Engineer: The target is an FAD-binding oxidoreductase from Pseudomonadota, possibly just one domain of it.

Target sequence: RLYPQPEAVSAAVCNFPTLDAAVQSVIGIIQMGVPVARVEFMDAASVRSVNLHSKLTLRETPLLVFEFHGSPAGVQEQAETVQAITAEHGGMDFEWA

Starting minibinder: QNRFTEEEVGGHLSFPEAKVLAWVVVKNFAKKNGISKKDAKKLHSDFMKEYAKTGSSAMVDMFNFLIDFMDEYLKENQ

Backbone model:
Amino acid sequence: RLYPQPEAVSAAVCNFPTLDAAVQSVIGIIQMGVPVARVEFMDAASVRSVNLHSKLTLRETPLLVFEFHGSPAGVQEQAETVQAITAEHGGMDFEWA
Amino acid sequence: QNRFTEEEVGGHLSFPEAKVLAWVVVKNFAKKNGISKKDAKKLHSDFMKEYAKTGSSAMVDMFNFLIDFMDEYLKENQ
């Protein structure tokens, strides 16, 4: 049988009302067994610094950046599952590409 | 000086992570400055091409480079 298609890569970002909400989302993602490749964090002070330096109006809350690897369908499934888990913990402004 | 420090913005980003985070920033920039979605997508694509050449994974470097890129865009399109 032929080997499946090459690995797709995607990433998502999501804001949270509090640091604790972000942490609980990561815990929930791990407990659900979602095989995210990477998770990165940016605190509210860092987002505020971006707004001040760039004169922008980003939401000044903690945020997480996720990276997904897999088949195109697998990446989509991971992103949708992560979006649902983050939403359960008050996640806002979820962007996936 | 309008530069980030690692104390302000620390950590590292893979290229896909930088891509989505930069898009969030560019989208906000475009909305604030009346830039069309089409032009915002081009700006984002052009930024990612130039950012790739830096070879850096530091989040602070991505943001500092993006600020410069957006400032240059405004100067050229005033």
């Amino acid at each position: 049988r032929l080997y499946p298609q090459p690995e797709a890569v995607s990433a998502a970002v999501c804001n949270f009302p509090t640091l604790d909400a972000a942490v609980q989302s990561v815990i929930g993602i791990i407990q659900m067994g979602v095989p995210v490749a990477r998770v990165e964090f940016m605190d509210a002070a860092s987002v505020r610094s971006v707004n001040l330096h760039s004169k922008l109006t980003l939401r000044e809350t903690p945020l997480l950046v996720f990276e997904f690897h897999g088949s195109p369908a697998g990446v989509q499934e991971q992103a949708e599952t992560v979006q649902a888990i983050t939403a359960e913990h008050g996640g806002m402004d979820f962007e996936w590409a | 000086q309008n530069r980030f420090t690692e104390e302000e913005v620390g950590g590292h980003l893979s290229f896909p992570e930088a891509k989505v985070l930069a898009w969030v920033v560019v989208k906000n920039f475009a909305k604030k400055n009346g830039i069309s979605k089409k032009d915002a997508k081009k700006l984002h694509s052009d930024f990612m091409k130039e950012y790739a050449k830096t070879g850096s994974s530091a989040m602070v470097d991505m943001f500092n480079f993006l600020i410069d890129f957006m400032d240059e865009y405004l100067k050229e399109n005033q």

Analyst: All structures and binding outcomes here are predictions from scoring modelled interfaces, not measurements.

Engineer: What does K32Y do in the binder's first helix?

Analyst: It is inferior to the starting design by the score. Lys32 rests against the target's Lys55 and hydrogen-bonds to its backbone, whereas tyrosine touches Thr57 instead. The rigid ring may suit this target loop poorly, and the replacement is dropped.

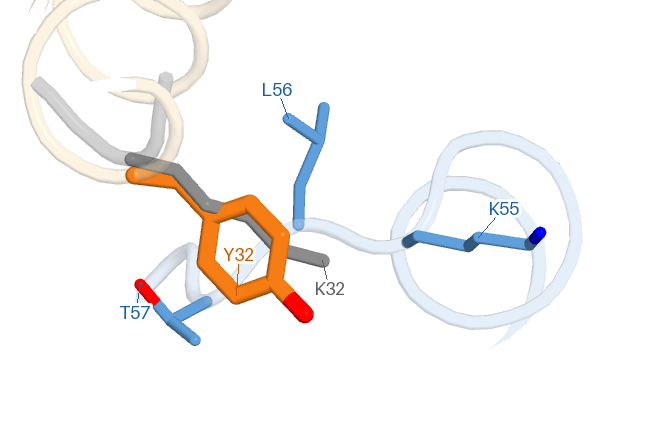
K32Y beside the target's Lys55, Leu56 and Thr57, with the old side chain gray, the new one orange and target residues blue. Throughout, dashed lines are the polar contacts of just the one model drawn; a bond that most other predictions lack is treated as absent in the text.

Engineer: And E17Q, in the same helix?

Analyst: By the score, it is far superior. Glu17 forms a salt bridge with the target's Arg38 but also sits near the acidic Glu40 and Glu67. Glutamine keeps the packing against Arg38, Val65 and Glu67, and its amide hydrogen-bonds to the backbone of Val65. The binder's Met59 also gains contact with Glu40. Relief from charge repulsion and the new bond probably outweigh the lost salt bridge. This becomes the best design so far.

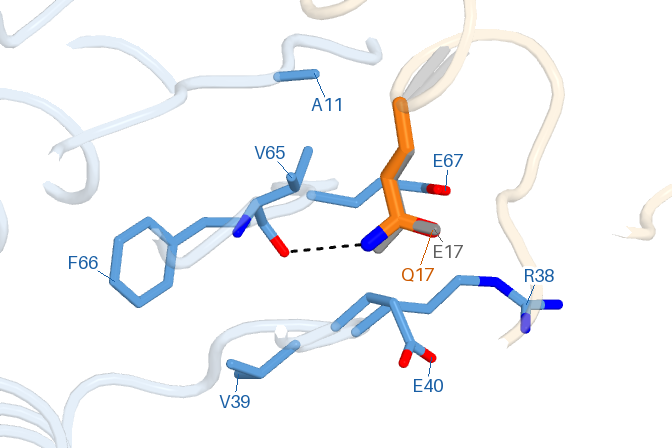
E17Q among the target's Arg38, Glu40, Val65 and Glu67.

Engineer: What about H12D, in the loop before that helix?

Analyst: It is level with the best design so far and is not kept. Histidine and aspartate both only graze the target's Glu40, perhaps too lightly for the added charge to matter.

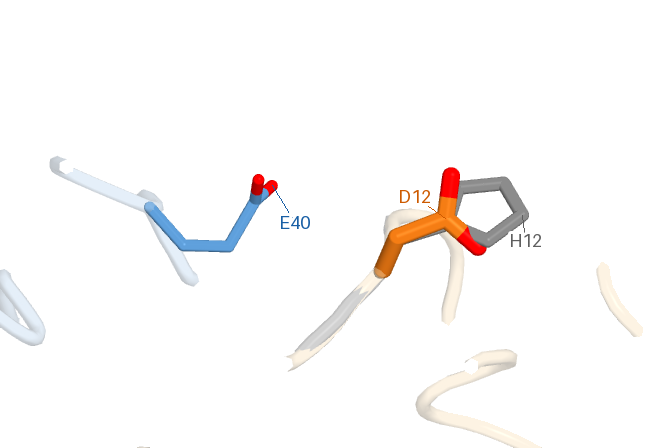
H12D near the target's Glu40.

Engineer: How does Q17D compare?

Analyst: That variant is far inferior by the score. Gln17 has its packing and its bond to the target's Val65 backbone, but with aspartate the binder cannot be placed reliably, so there are no new contacts to read. Plausibly, it restores negative charge near Glu40 and Glu67 while lacking glutamate's reach. Gln17 stays.

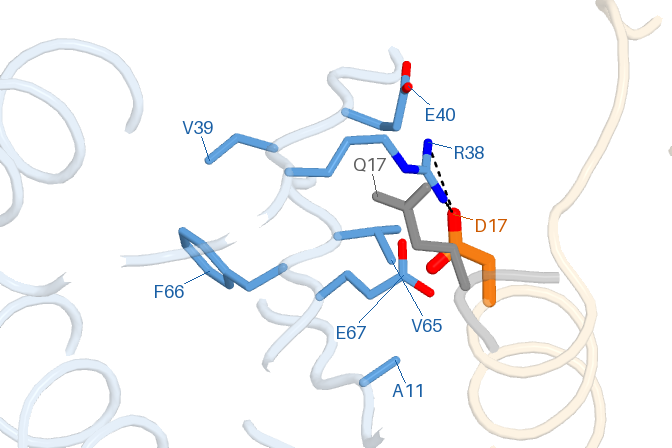
Q17D with the target's Arg38, Glu40, Val65 and Glu67.

Engineer: What happens with V9I in the binder's opening loop?

Analyst: The score rates it superior. Valine brushes the target's Met42 and Ser46, and isoleucine brushes Ser46 and Val50. Elsewhere, the backbone of the binder's His12 gains a hydrogen bond to Glu40, and its Leu21 meets the target's Leu63. The slightly larger side chain may help seat the loop, though its own contacts explain little. Ile9 joins Gln17 in the best design so far.

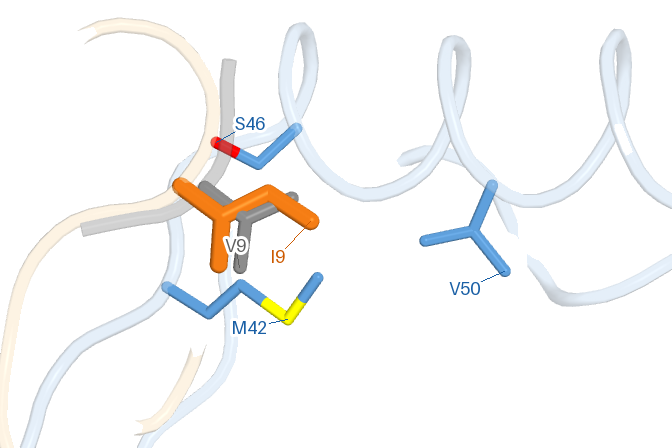
V9I beside the target's Met42, Ser46 and Val50.

Engineer: Suppose R3L and S14R go into that loop together.

Analyst: The pair is far inferior by the score and is discarded. Arg3 only skims the target's His53, and leucine finds no lasting contact. Ser14 hydrogen-bonds to the target's Glu67; arginine makes a salt bridge there but brings positive charge close to Arg38. The binder shifts, with its Ile9 displacing its Phe4 from Ser49, Val50 and His53. Bulk and repulsion at position 14 are plausible causes, but neither replacement is tested alone.

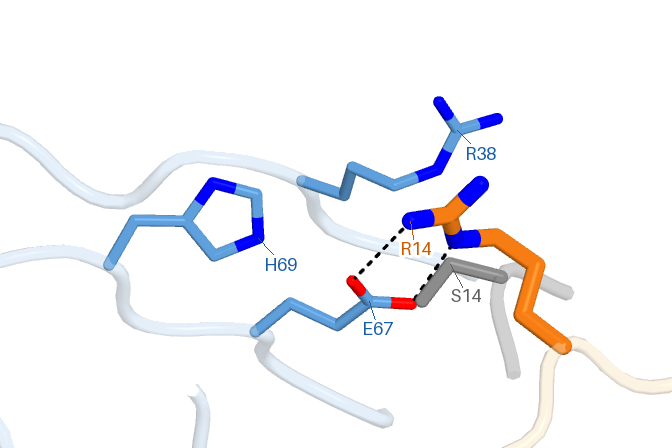
S14R with the target's Arg38, Glu67 and His69.

Engineer: How does the neighbouring loop replacement L13M fare?

Analyst: The score is essentially unchanged. Leu13 lies against the target's Glu40 and Val65, while the more flexible methionine retains only Glu40. The Val65 contact seems dispensable from this position, but leucine stays.

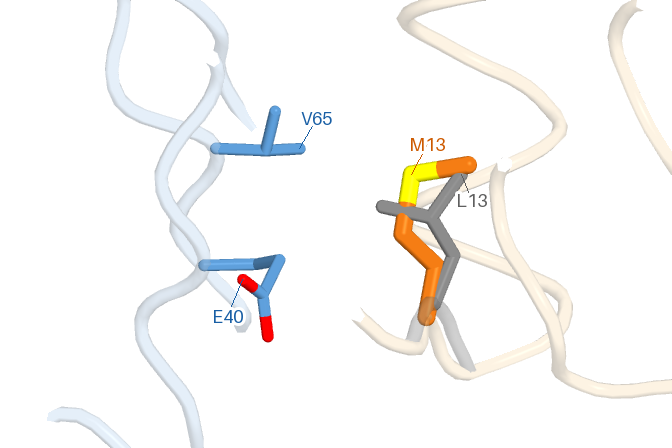
L13M near the target's Glu40 and Val65.

Engineer: Back in the first helix, what about K27Y?

Analyst: It ties with the best design so far. Lys27 forms a salt bridge with the target's Glu95, and tyrosine has no persistent partner. The bridge apparently contributes little, as can happen when water competes for both charges. Lys27 remains.

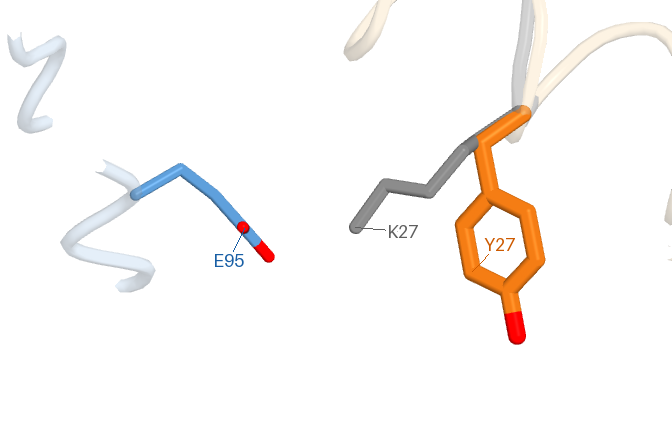
K27Y near the target's Glu95.

Engineer: What comes of V25I in the first helix with F63Q in the third?

Analyst: Together they are inferior by the score. Either residue at position 25 only grazes the target's Leu56 and Leu58. Phe63 packs against the target's Met42 and Val50, which glutamine scarcely reaches. The binder's Trp23 and Val24 gain contact with Glu95, without making up the difference. Losing an aromatic ring over a hydrophobic patch is the likelier cause, though the pair cannot prove it. Neither is kept.

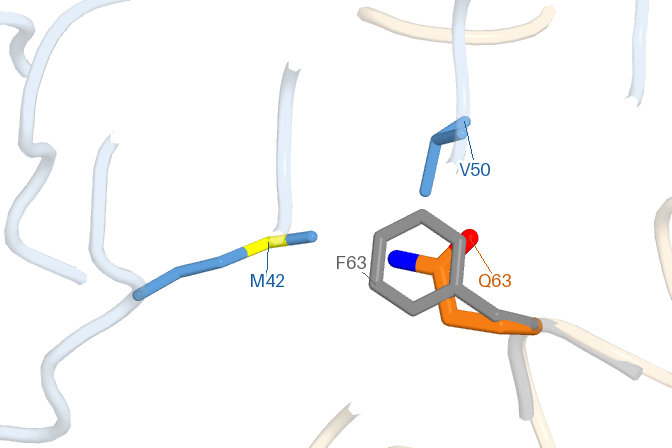
F63Q beside the target's Met42 and Val50.

Engineer: And F4A in the opening loop, combined with M70A in the third helix?

Analyst: By the score, this variant is inferior. Phe4 covers Ser49, Val50 and His53 on a target helix, whereas alanine reaches only His53. Position 70 has just a glancing contact with the target's Leu56 either way. A few contacts appear elsewhere, but the binder's His12 loses its bond to Glu40 and its Asn28 lets go of Thr57. Reduced hydrophobic coverage may be responsible, although removing methionine could also weaken the binder's own packing. Both are dropped.

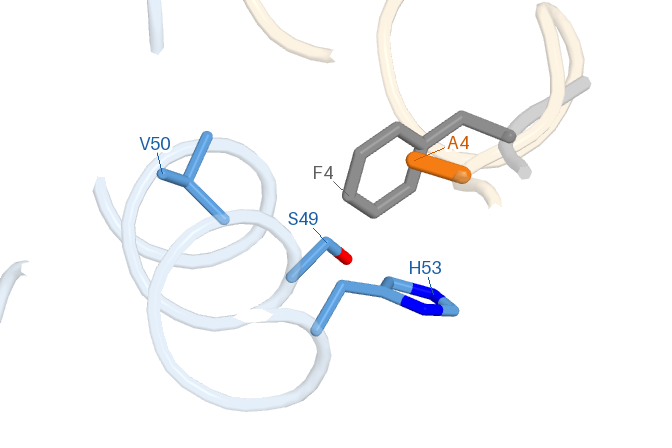
F4A against the target's Ser49, Val50 and His53.

Engineer: What does F29H do in the first helix?

Analyst: The score barely moves. Both rings rest on the target's Leu56, so the more polar histidine appears to cover it adequately. The binder's Arg3 also gains a hydrogen bond to the backbone of His53, with no evident benefit. Phe29 stays.

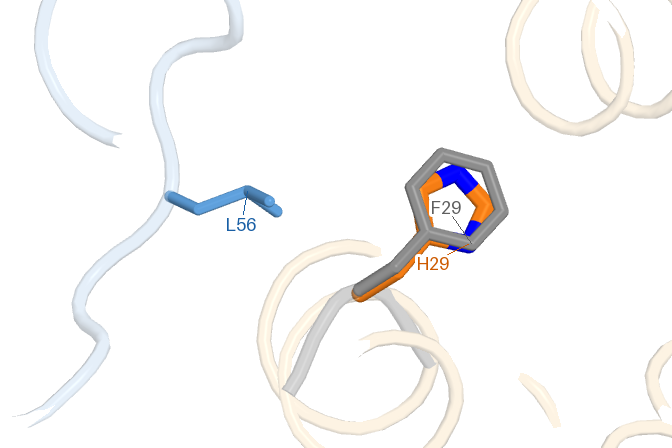
F29H beside the target's Leu56.

Engineer: Take V20I and N28H, both in that helix.

Analyst: They come out about even with the best design so far. Val20 touches the target's Ala11, Ala12 and Glu95, while isoleucine touches Ala11 and Trp96. Asn28 hydrogen-bonds to both the side chain and backbone of the target's Thr57 and packs against it and Leu58; histidine keeps only Leu58. The binder's His12 also loses its bond to Glu40. Those bonds may be dispensable, or the new packing may offset their loss. Neither replacement is adopted.

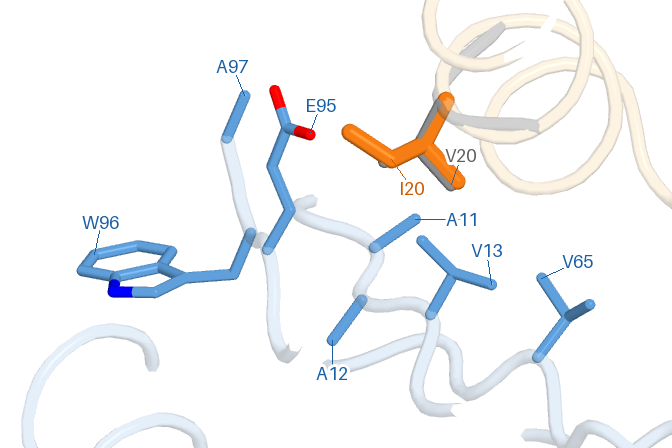
V20I among the target's Ala11, Ala12, Glu95 and Trp96.

Engineer: How about F29R?

Analyst: It is neither superior nor inferior by the score. Arginine's long stem preserves phenylalanine's contact with the target's Leu56, and it adds a hydrogen bond to the backbone of Ser54. The binder's Asn28 gains contact with Leu56, while its Leu21 leaves Leu63. Position 29 seems to accept quite different side chains that reach Leu56. Phenylalanine is retained.

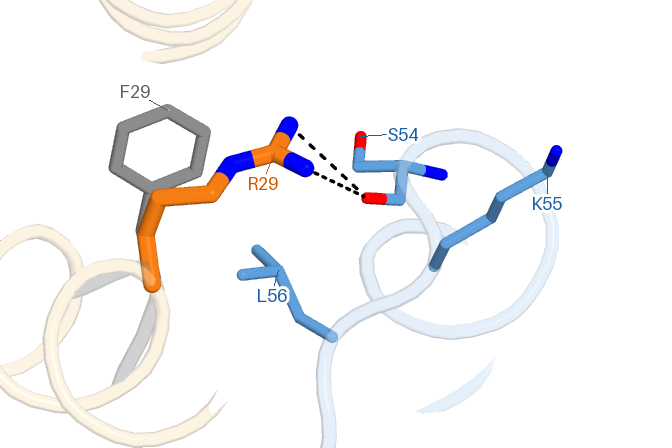
F29R with the target's Ser54, Lys55 and Leu56.

Engineer: What is the result of F4L together with K32I?

Analyst: This combination is superior by the score. Leu4 keeps phenylalanine's contacts with the target's Ser49, Val50 and His53. Position 32 moves from the target's Lys55 to Leu56 and Thr57. The binder's Glu8, Ile9 and Trp23 gain packing on Ser49, Ser46 and Glu95 respectively, while Leu21 loses Leu63. Compact hydrophobic side chains may fit both sites well, and isoleucine reaches Leu56 where tyrosine does not, but the credit cannot be divided. Both enter the best design so far.

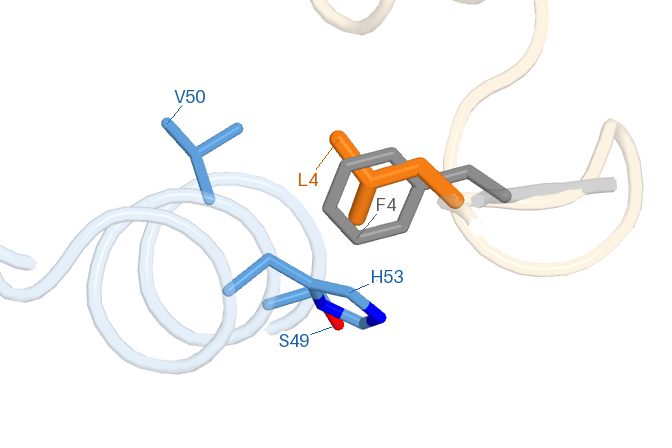
F4L against the target's Ser49, Val50 and His53.

Engineer: From there, what does V24I do in the first helix?

Analyst: It makes no real difference to the score. Isoleucine keeps valine's contact with the target's Glu95 and extends to Val13, but the binder's Val20 and Trp23 lose their packing on Glu95. That looks like an even trade, and Val24 stays.

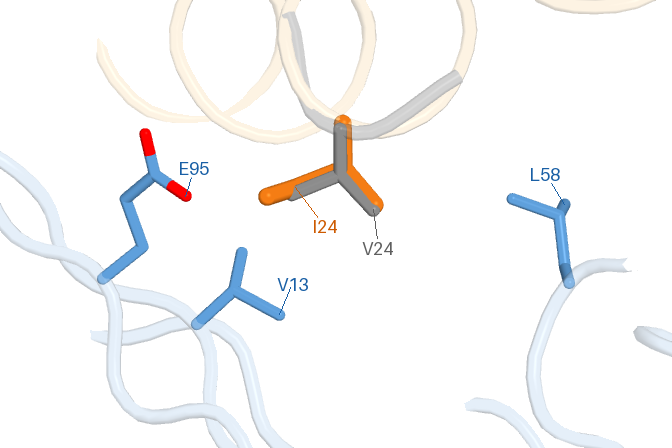
V24I near the target's Val13, Leu58 and Glu95.

Engineer: And R3K with I9V in the opening loop?

Analyst: The score is about the same. Lysine, like arginine, only skims the target's His53. Ile9 now packs against the target's Met42 and Ser46, while valine touches those and Val50 lightly. Isoleucine's earlier advantage may therefore depend on its surroundings, or Lys3 may compensate. Arg3 and Ile9 remain.

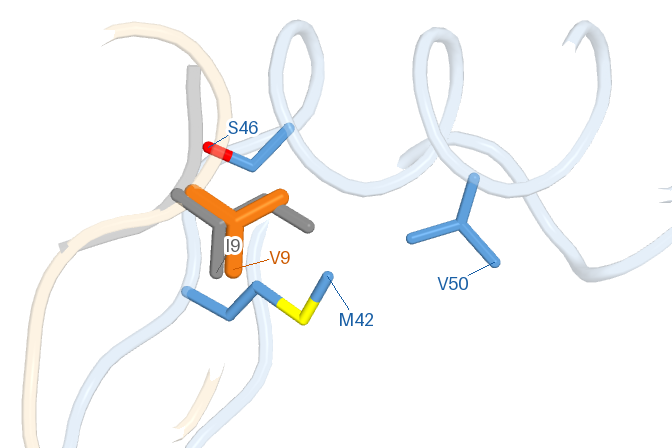
I9V beside the target's Met42, Ser46 and Val50.

Engineer: Does E8D, in the same loop, change anything?

Analyst: Hardly, by the score. Both residues touch the target's Ser49 and hydrogen-bond to Ser46 through their own backbone, which probably explains why shortening the side chain is tolerated. The binder's Asn2 adds a backbone bond to His53, but the replacement is not carried forward.

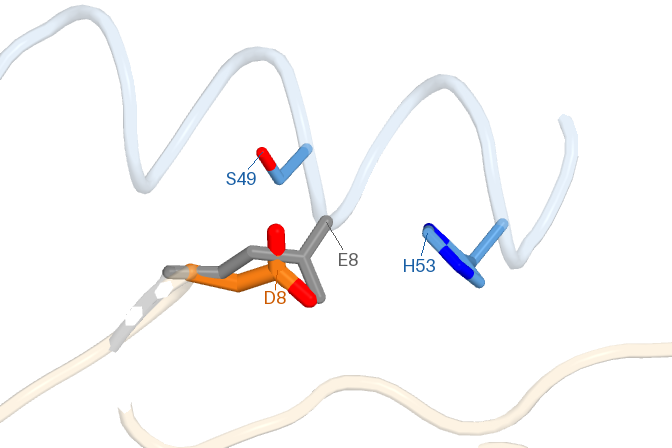
E8D near the target's Ser49 and His53.

Engineer: What about P16A with V20I, early in the first helix?

Analyst: That variant matches the best design so far. Pro16 rests on the target's Val9, while alanine only brushes Val9, Ala11 and Glu67. Ile20 keeps the target's Ala11 and Glu95 and exchanges Ala12 for Trp96, as the binder's Trp23 and Val24 lose packing on Glu95. Contacts seem to be redistributed without net gain, so neither is kept.

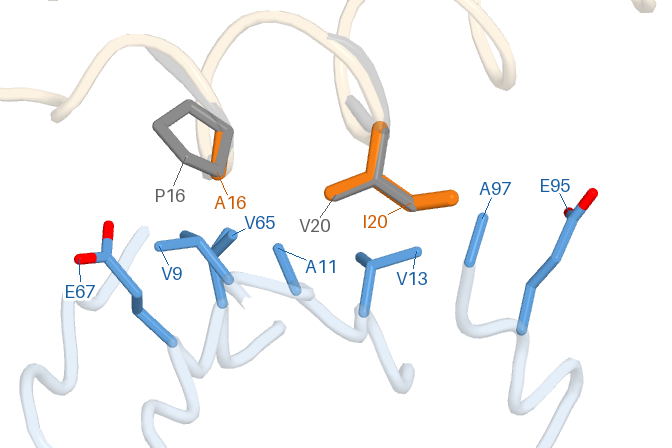
P16A and V20I with the target's Val9, Ala11, Glu67 and Glu95.

Engineer: And H12Y in the loop?

Analyst: By the score, the two are equivalent. Tyrosine preserves histidine's hydrogen bond to the target's Glu40. That bond comes from the binder's backbone, so the side chain probably matters little. His12 stays.

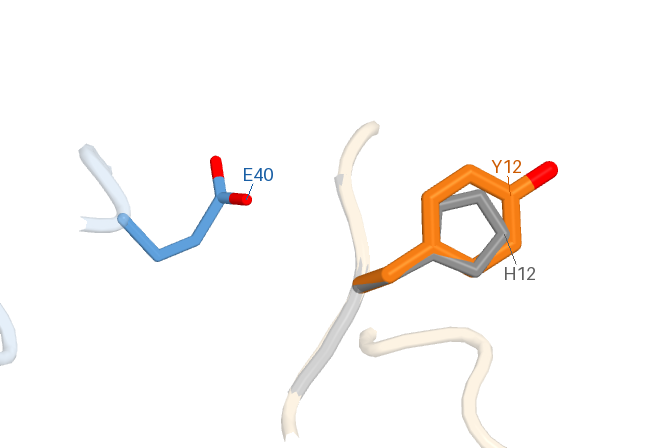
H12Y beside the target's Glu40.

Engineer: Which design is best overall?

Analyst: The one carrying F4L, V9I, E17Q and K32I. It is far superior to the start by the score, and its interface is predicted with confidence.

Final sequence: QNRLTEEEIGGHLSFPQAKVLAWVVVKNFAKINGISKKDAKKLHSDFMKEYAKTGSSAMVDMFNFLIDFMDEYLKENQ

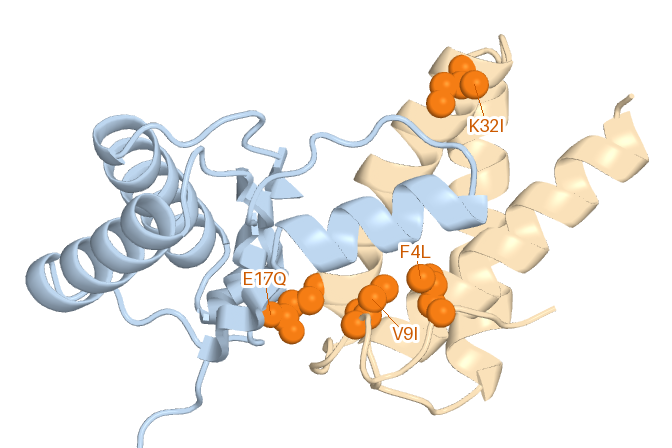
The final complex, with the target pale blue, the binder pale orange and the side chains that differ from the start as orange spheres.

Engineer: What does this target want from a binder?

Analyst: Most clearly, the predictions favor neutral glutamine at binder position 17, where it can hydrogen-bond to the target's Val65 backbone amid Arg38, Glu40 and Glu67. Nearby, the small, polar Ser14 bonds to Glu67.

They also favor hydrophobic coverage, though that evidence comes mostly from paired replacements. The binder's Leu4 lies over Ser49, Val50 and His53, its Phe63 over Met42 and Val50, and its Ile32 against Leu56 and Thr57. Ile9 sits at Met42 and Ser46, where valine can also serve. Binder positions 8 and 12 make their hydrogen bonds through the backbone and, like 13, 24, 27 and 29, tolerate the alternatives tried.

The predictions argue against an acid at binder position 17, especially aspartate, and against tyrosine at 32. More tentatively, they disfavor arginine at 14, alanine at 4 and glutamine at 63. On this mixed-charge surface, a salt bridge seems a poor bargain if it also puts like charges side by side.